Recognition of a DUF3124 domain by a helical minibinder

The surface that the binder covers on the DUF3124 domain-containing protein of Deinococcus sonorensis consists of several strands, adjoining loops and the end of the chain. It offers an exposed tryptophan and a proline, flanked by charged and polar groups. The binder is a helical protein of 64 residues. All structures and outcomes described here are computed, not measured in a laboratory.

Target sequence: MPTPLQPADLSAQTLLAAPTRITVDAQPLEARASAWYGTAQGNPNPFIVSVRVQTLDGAPLPAGTQLVTAYLVRGTQASQGRFVLEQNRGPQAAMQEWVSRTRADRTAFPNGAQLQVVALLNTSQGRQLLRVSPDVTVTTPN

Starting binder: MIKLTKDLQEDLARFLRITGKDNGYSPEKVEEVIRRIVRRNKTLPGSYNAAYRYVNKLFKELVQ

Predicted structure:
Amino acid sequence: MPTPLQPADLSAQTLLAAPTRITVDAQPLEARASAWYGTAQGNPNPFIVSVRVQTLDGAPLPAGTQLVTAYLVRGTQASQGRFVLEQNRGPQAAMQEWVSRTRADRTAFPNGAQLQVVALLNTSQGRQLLRVSPDVTVTTPN
Amino acid sequence: MIKLTKDLQEDLARFLRITGKDNGYSPEKVEEVIRRIVRRNKTLPGSYNAAYRYVNKLFKELVQ
């Protein structure tokens, strides 16, 4: 059984103030995210969140850019999860993707919910928050 | 109906890649099916959620 999302270790207020663009080693970075309930056969079907961090100009992501965790904000409630690198695209890649698979909680994250997602990144210039833009809509593909 | 824009195509392909992996299908098979879905469907049912449901249904049918 997948683990639940955990309460966030930062407030919703702090997370929502995060920038939607940061600069690391002269490269502007942005993030995108998607969220849906899994449709694979078997039970349970997890809540799946994909977070992608990318350079704006297609240049390689700065070395050492890694996702520590990401936060999901809905109203005043904030959660965080464990994200795993989906597939290392190599050191020349302009984008990397991390995915979290957690226990479904349709009360907390119903179909159609609007979420703010905020990435916590390790970078060569320290840990930085990067807020995903646009906001994410929870989908149920079944 | 909505247009299958490049952004929507990428979102749906990402969904299908992760879904296919979680069902145990090879990446080669998953990419073949994604290409067939994209080639055949230049428009999709009217909302973002409906598009996901439709391509999920097609994926289940074609991946067998």
């Amino acid at each position: 059984m997948p683990t639940p999302l955990q309460p966030a270790d930062l407030s919703a207020q702090t997370l929502l103030a995060a920038p939607t663009r940061i600069t690391v080693d002269a490269q502007p970075l942005e993030a995108r995210a998607s969220a849906w309930y899994g449709t694979a056969q078997g039970n349970p079907n997890p809540f799946i969140v994909s977070v992608r961090v990318q350079t704006l100009d297609g240049a390689p992501l700065p070395a050492g850019t890694q996702l520590v965790t990401a936060y999901l904000v809905r109203g005043t409630q904030a959660s965080q999860g464990r994200f795993v690198l989906e597939q290392n695209r190599g050191p020349q890649a302009a984008m990397q993707e991390w995915v979290s698979r957690t226990r479904a909680d349709r009360t907390a994250f119903p179909n159609g919910a609007q979420l703010q997602v905020v990435a916590l990144l390790n970078t060569s210039q320290g840990r930085q928050l990067l807020r995903v833009s646009p906001d994410v809509t929870v989908t149920t593909p079944n | 109906m909505i247009k299958l824009t490049k952004d929507l195509q990428e979102d749906l392909a990402r969904f299908l890649r992760i879904t296919g992996k979680d069902n145990g299908y090879s990446p080669e098979k998953v990419e073949e099916v994604i290409r067939r879905i994209v080639r055949r469907n230049k428009t999709l049912p009217g909302s973002y959620n409906a598009a996901y449901r439709y391509v999920n249904k097609l994926f289940k049918e074609l991946v067998q």

At the start, the binder's first helix lays Phe15 and Ile18 against target Trp36. Along the same helix, Asp11, Arg14, Lys21 and Asp22 form salt bridges with target Arg52, Glu97, Glu86 and Arg101, respectively. The third helix meets the target's tail, from Thr139 to Asn142.

Mutant 1. Following I18V, the binder is predicted to bind much more weakly. Ile18 packs against target Trp36 and Ile48, and valine is one carbon shorter. No reliable pose emerges, so the contacts cannot show why so small an edit costs so much.

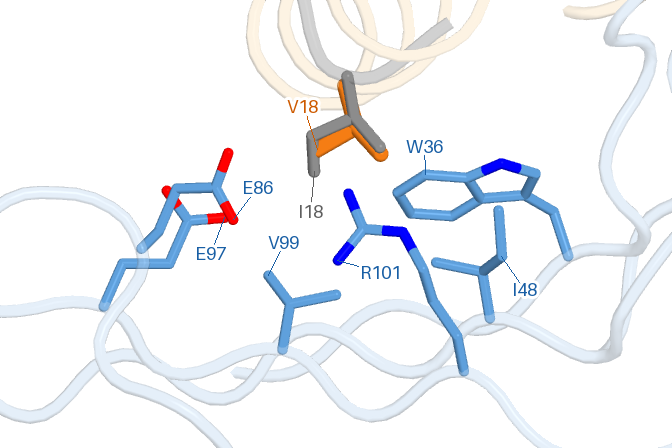
I18V near target Trp36 and Ile48, with the old side chain gray, the new one orange and target residues blue. In every panel, a dashed line is a polar contact in that particular model; a bond that most other predictions lack is treated as absent in the text.

Mutant 2. With D22W/N56S, the modelled grip is far worse. Tryptophan cannot replace the salt bridge from Asp22 to target Arg101, and serine may be too short for the hydrogen bonds Asn56 makes to target Thr39, Pro141 and Asn142. The complex is poorly defined, and either edit could be responsible.

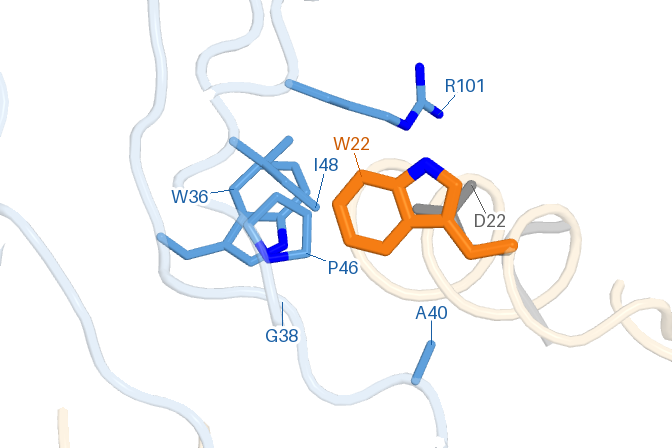
D22W overlaid on the earlier pose, near target Ala40 and Arg101.

Mutant 3. For K21Y/D22P/K60E, the prediction is a large setback. The edits remove the charges that pair with target Glu86 and Arg101 and replace the lysine bonded to target Asn142. Proline may also distort the first helix, but no dependable pose is available to inspect.

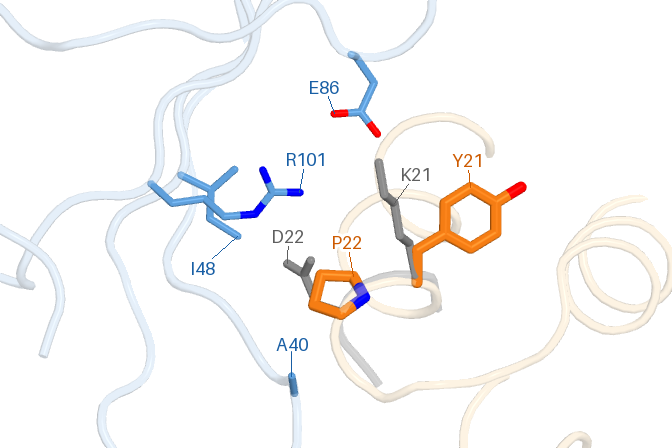
K21Y and D22P overlaid on the earlier pose, near target Glu86 and Arg101.

Mutant 4. With Y52F/R53K, computed binding comes out stronger than for the starting design, and both edits are kept. Phe52 packs on target Pro141 as tyrosine did, while Lys53 trades arginine's hydrogen bond to the target Thr140 backbone for packing against that residue. Binder Asp22 gains contacts with target Ala40, Gln41 and Arg101, although contacts with target Thr39, Ile48 and Arg52 are lost elsewhere. The binder may be seated slightly differently, and neither edit can be credited alone.

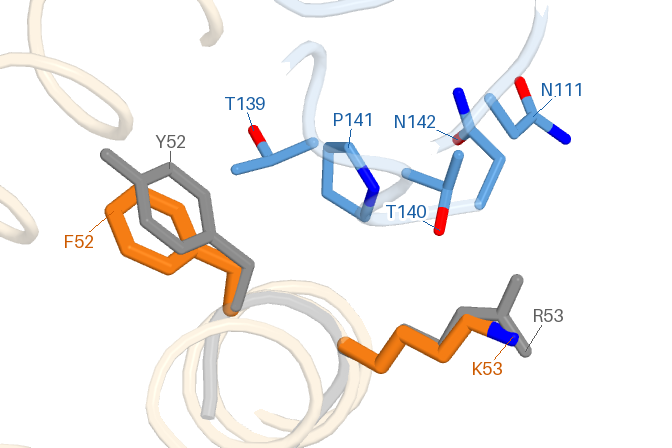
Y52F and R53K beside target Thr140 and Pro141.

Mutant 5. Following K21F, predicted binding is much weaker, with no convincing pose. Lys21 lies near the like charge of target Arg101 but pairs with target Glu86. Phenylalanine removes both interactions, and the result suggests that the salt bridge outweighs the repulsion.

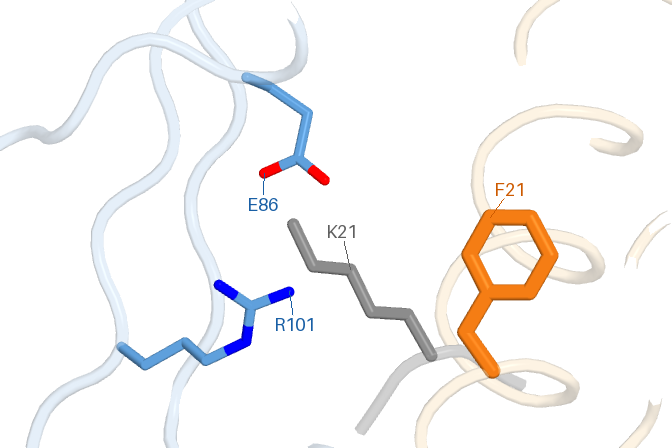
K21F beside target Glu86 and Arg101.

Mutant 6. With F15R, the binder is expected to grip the target less well. Phe15 touches both target Trp36 and Pro141. Arginine keeps the first contact and adds a hydrogen bond to target Thr139, but loses the proline. Binder Phe52 gains packing while Lys53 and Asn56 each lose a contact with the tail. A flat, nonpolar ring probably suits this site better than a flexible charged chain.

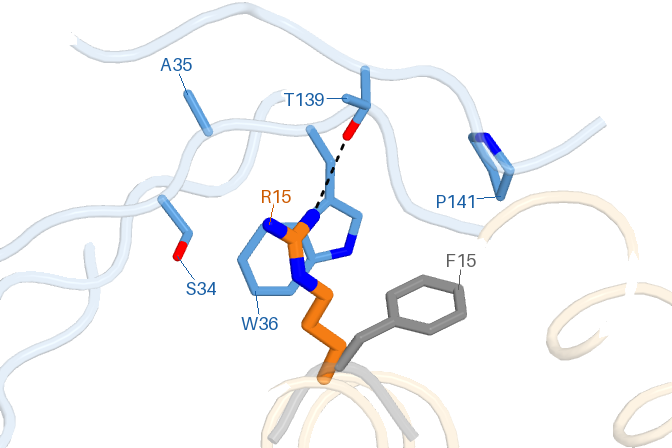
F15R among target Trp36, Thr139 and Pro141.

Mutant 7. N56I amounts to a large computed setback. The Asn56 amide hydrogen-bonds to the backbone of target Pro141 and to Asn142, whereas isoleucine has no polar side-chain group and only grazes the tail. The loss of those bonds is the likely cause.

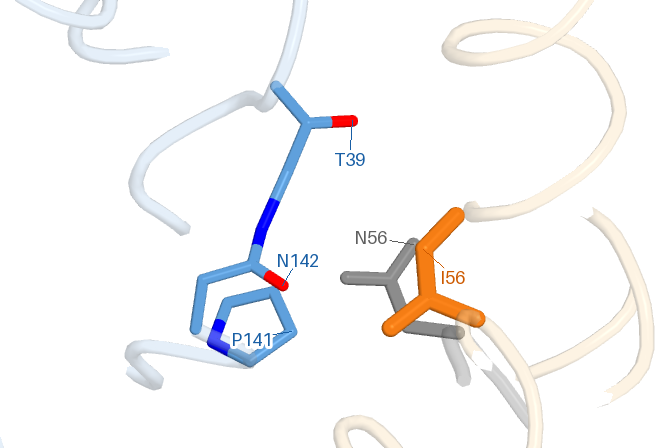
N56I near target Thr39, Pro141 and Asn142.

Mutant 8. With D22V/F52Y/K60T, predicted binding falls far below that of the best design so far, and the pose is uncertain. Tyr52 was tolerated at the start, and Lys60 now scarcely reaches target Asn142. Suspicion therefore falls on the loss of the salt bridge from Asp22 to target Arg101, though that edit is not isolated.

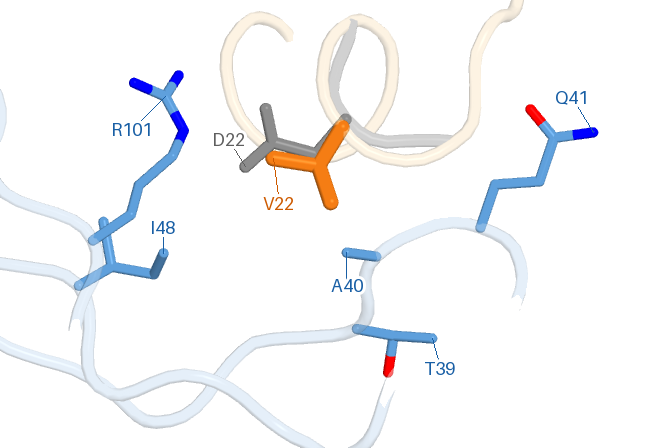
D22V overlaid on the earlier pose, near target Ala40, Gln41 and Arg101.

Mutant 9. Following I18V, now made alongside Phe52 and Lys53, the binder is predicted to bind more strongly, and the edit is carried forward. In this background Ile18 packs only on target Trp36, while valine also reaches Ile48. Binder Asp7 and Asp11 both gain salt bridges to target Arg32, which suggests that the helix settles differently around the smaller side chain. The same edit fared badly in mutant 1, so its value appears to depend on the rest of the interface.

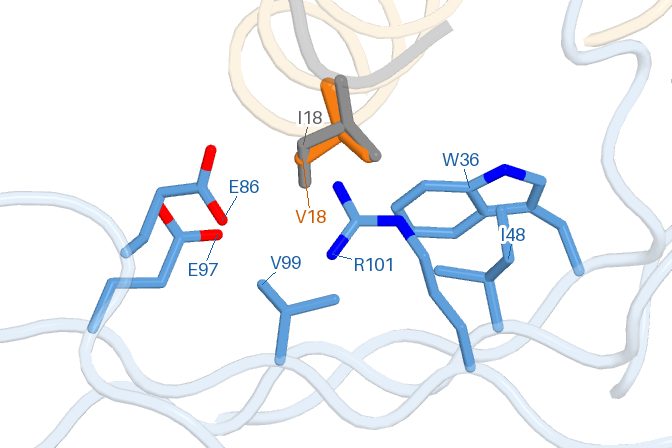
I18V beside target Trp36 and Ile48.

Mutant 10. With D11N/V18M, the modelled grip is much poorer and no clear pose forms. Asparagine lacks the charge with which Asp11 bridges target Arg32 and Arg52. Methionine may also crowd the place that valine occupies against target Trp36 and Ile48.

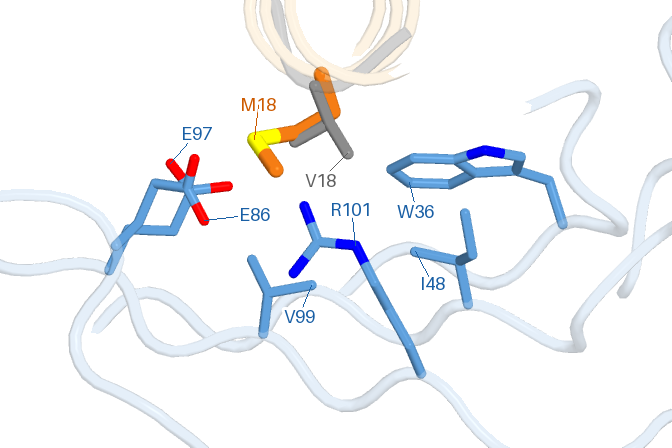
V18M overlaid on the earlier pose, near target Trp36 and Ile48.

Mutant 11. The predicted result of K42P/Y48E/E61K is a large setback. Tyr48 packs on target Thr137 and Thr139, and glutamate makes no lasting contact in its place. The salt bridges to target Arg32 also disappear. Binder positions 42 and 61 lie off the interface, but their edits could act through the fold.

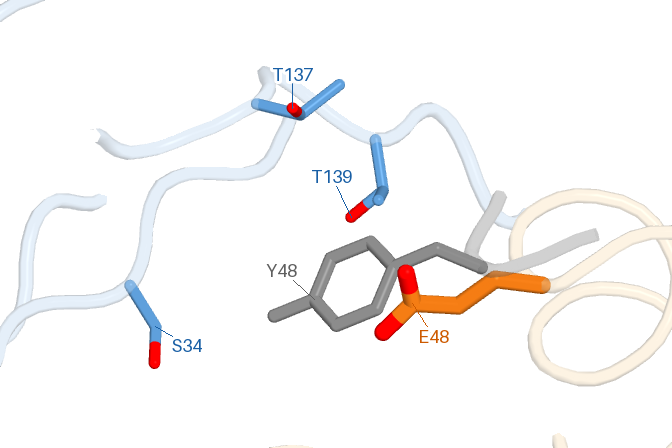
Y48E near target Thr137 and Thr139.

Mutant 12. With D22G/N49Q/K53R, computed binding is far weaker than for the best design so far, and the binder cannot be placed reliably. Glycine gives up the salt bridge to target Arg101. The longer glutamine may upset the hydrogen bonds from Asn49 to target Asn111 and the Thr140 backbone, while Arg53 restores a starting residue. Their separate effects are unknown.

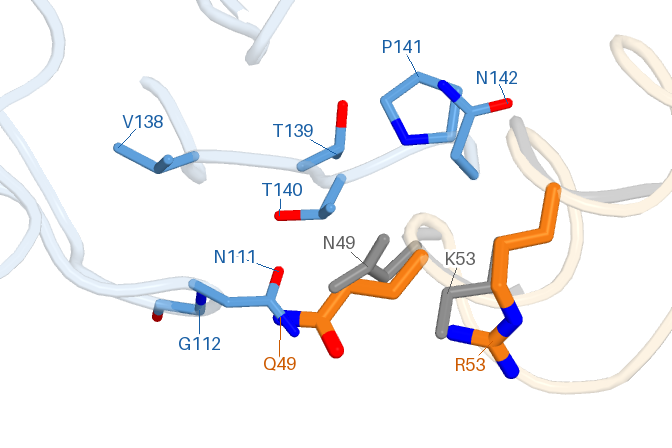
N49Q and K53R overlaid on the earlier pose, near target Asn111, Thr140 and Pro141.

Mutant 13. Following T19G/N23I/K60D, binding is predicted to weaken greatly, leaving no trustworthy pose. Thr19 and Lys60 only brush the target, but Asn23 hydrogen-bonds to the backbone of target Thr39 and Gln41, which an isoleucine side chain cannot do. Glycine may also loosen the first helix.

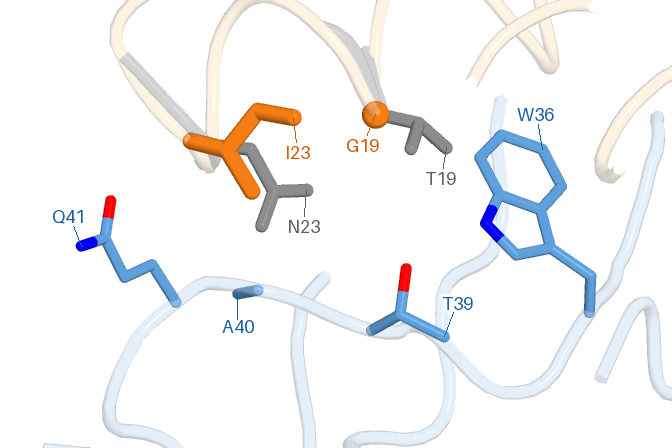
T19G and N23I overlaid on the earlier pose, near target Thr39, Ala40 and Gln41.

Mutant 14. With D7N/R14H/F52L, the expected grip is far worse and the pose is unresolved. Asp7 and Arg14 had formed salt bridges with target Arg32 and Glu97, and Phe52 had covered target Thr139 and Pro141. With three contact sites altered at once, none can be singled out.

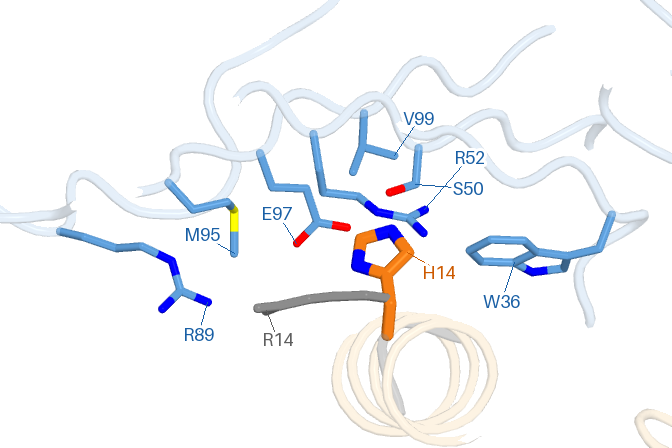
R14H overlaid on the earlier pose, near target Arg52, Arg89 and Glu97.

Mutant 15. D7Q/F15L is a large setback in the calculation, which yields no firm pose. Glutamine removes a charge paired with target Arg32, and leucine may span target Trp36 and Pro141 less well than a ring. This agrees with mutant 6, although either edit could contribute.

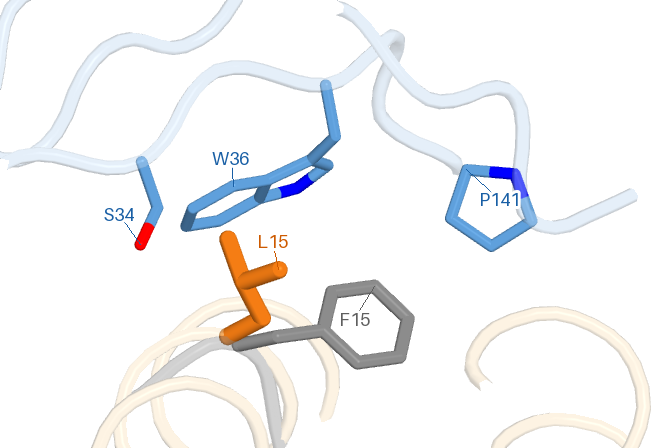
F15L overlaid on the earlier pose, near target Trp36 and Pro141.

Mutant 16. With P27K, predicted binding is much weaker than for the best design so far, and no credible complex forms. Pro27 sits in the binder's second helix and has no steady contact with the target, so the contacts offer no explanation. It may help shape the binder itself.

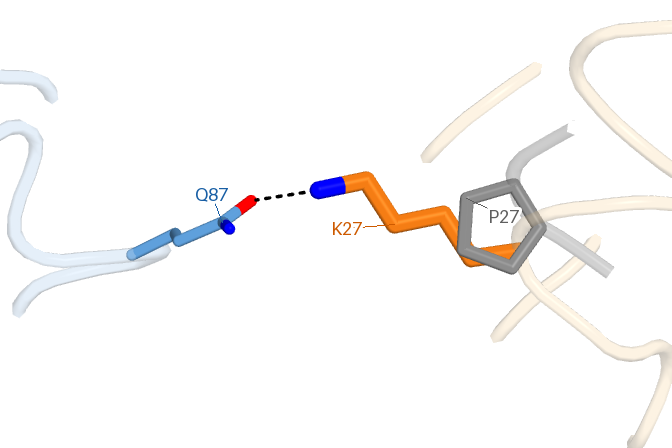
P27K, shown with target Gln87.

Mutant 17. Following R14Q, the binder is predicted to bind more strongly, and the edit is retained. Arg14 pairs with target Glu97 but also lies close to target Arg52 and Arg89. Neutral glutamine gives up the salt bridge and a contact with target Met95, and packs on Arg52 and Glu97. Relief of repulsion probably outweighs these losses, even though binder Arg17 now approaches target Arg89.

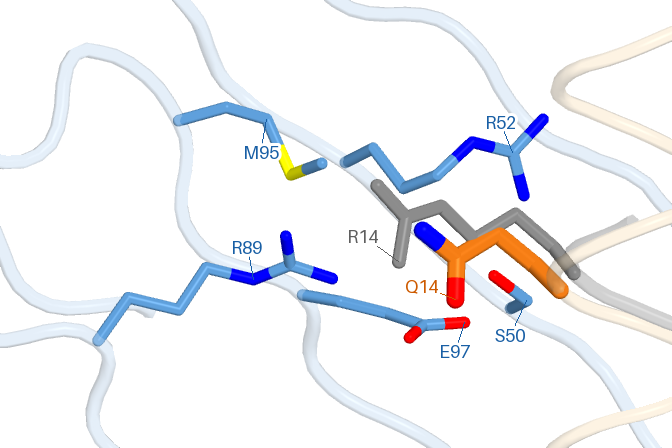
R14Q among target Arg52, Arg89, Met95 and Glu97.

Mutant 18. With N56T, the modelled grip is worse. Threonine is polar, yet it makes only glancing contact with target Pro141 and Asn142, where asparagine forms hydrogen bonds. Together with mutant 7, this suggests that the position needs the reach and geometry of the amide.

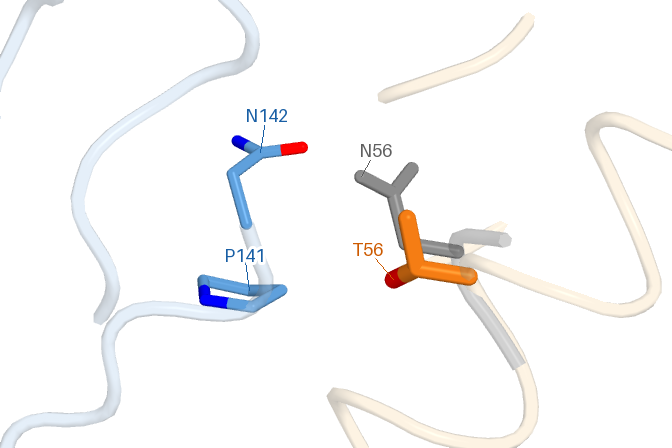
N56T beside target Pro141 and Asn142.

Mutant 19. For L4M/V33A/Y48L, the prediction is an improvement, and all three edits are kept. Leu48 still packs on target Thr139 but no longer on Thr137, and binder Gln14 loses its contact with target Arg52. Binder positions 4 and 33 make no steady target contact before or after. The contacts do not explain the gain, and no one edit can claim it.

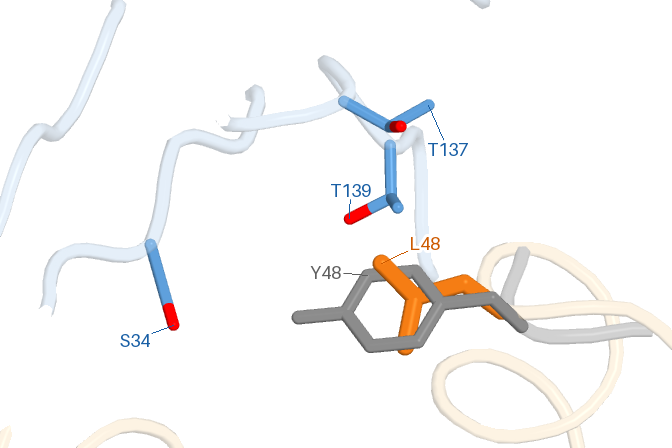
Y48L near target Thr137 and Thr139.

Mutant 19 is the best design overall. It carries L4M/R14Q/I18V/V33A/Y48L/Y52F/R53K, has a confidently modelled interface, and is predicted to bind far better than the starting design.

Final binder: MIKMTKDLQEDLAQFLRVTGKDNGYSPEKVEEAIRRIVRRNKTLPGSLNAAFKYVNKLFKELVQ

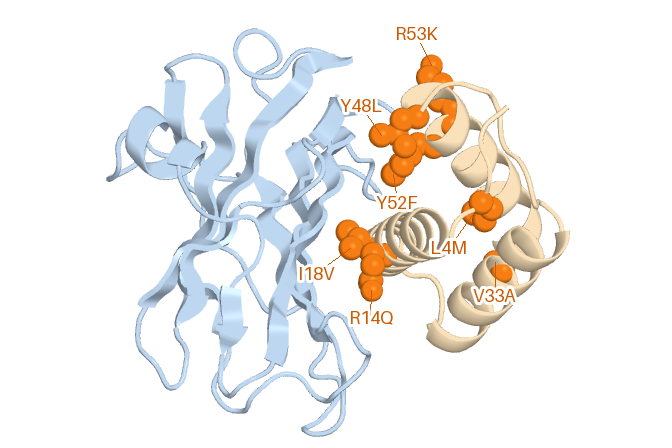
The final complex, with the target pale blue, the binder pale orange and side chains that differ from the start shown as orange spheres.

For this target, the predictions favor a nonpolar center, with binder Phe15 spanning target Trp36 and Pro141. Next to it, Val18 fits against target Trp36, Ile48 and Val99, though valine is favored only in the background containing Phe52 and Lys53. Around this center, the preferred designs keep acids at binder positions 7, 11 and 22 to meet target Arg32, Arg52 and Arg101, and lysine at 21 to meet target Glu86. The evidence for the acids comes only from combined edits. At position 14, between target arginines, neutral glutamine is preferred to arginine.

Along the target's tail, the predictions favor packing from binder Leu48, Phe52 and Lys53, with hydrogen bonds from Asn49 and especially Asn56. They argue against arginine at 15, an aromatic replacement for Lys21, isoleucine or threonine at 56, and lysine in place of Pro27, even though that proline lies outside the interface.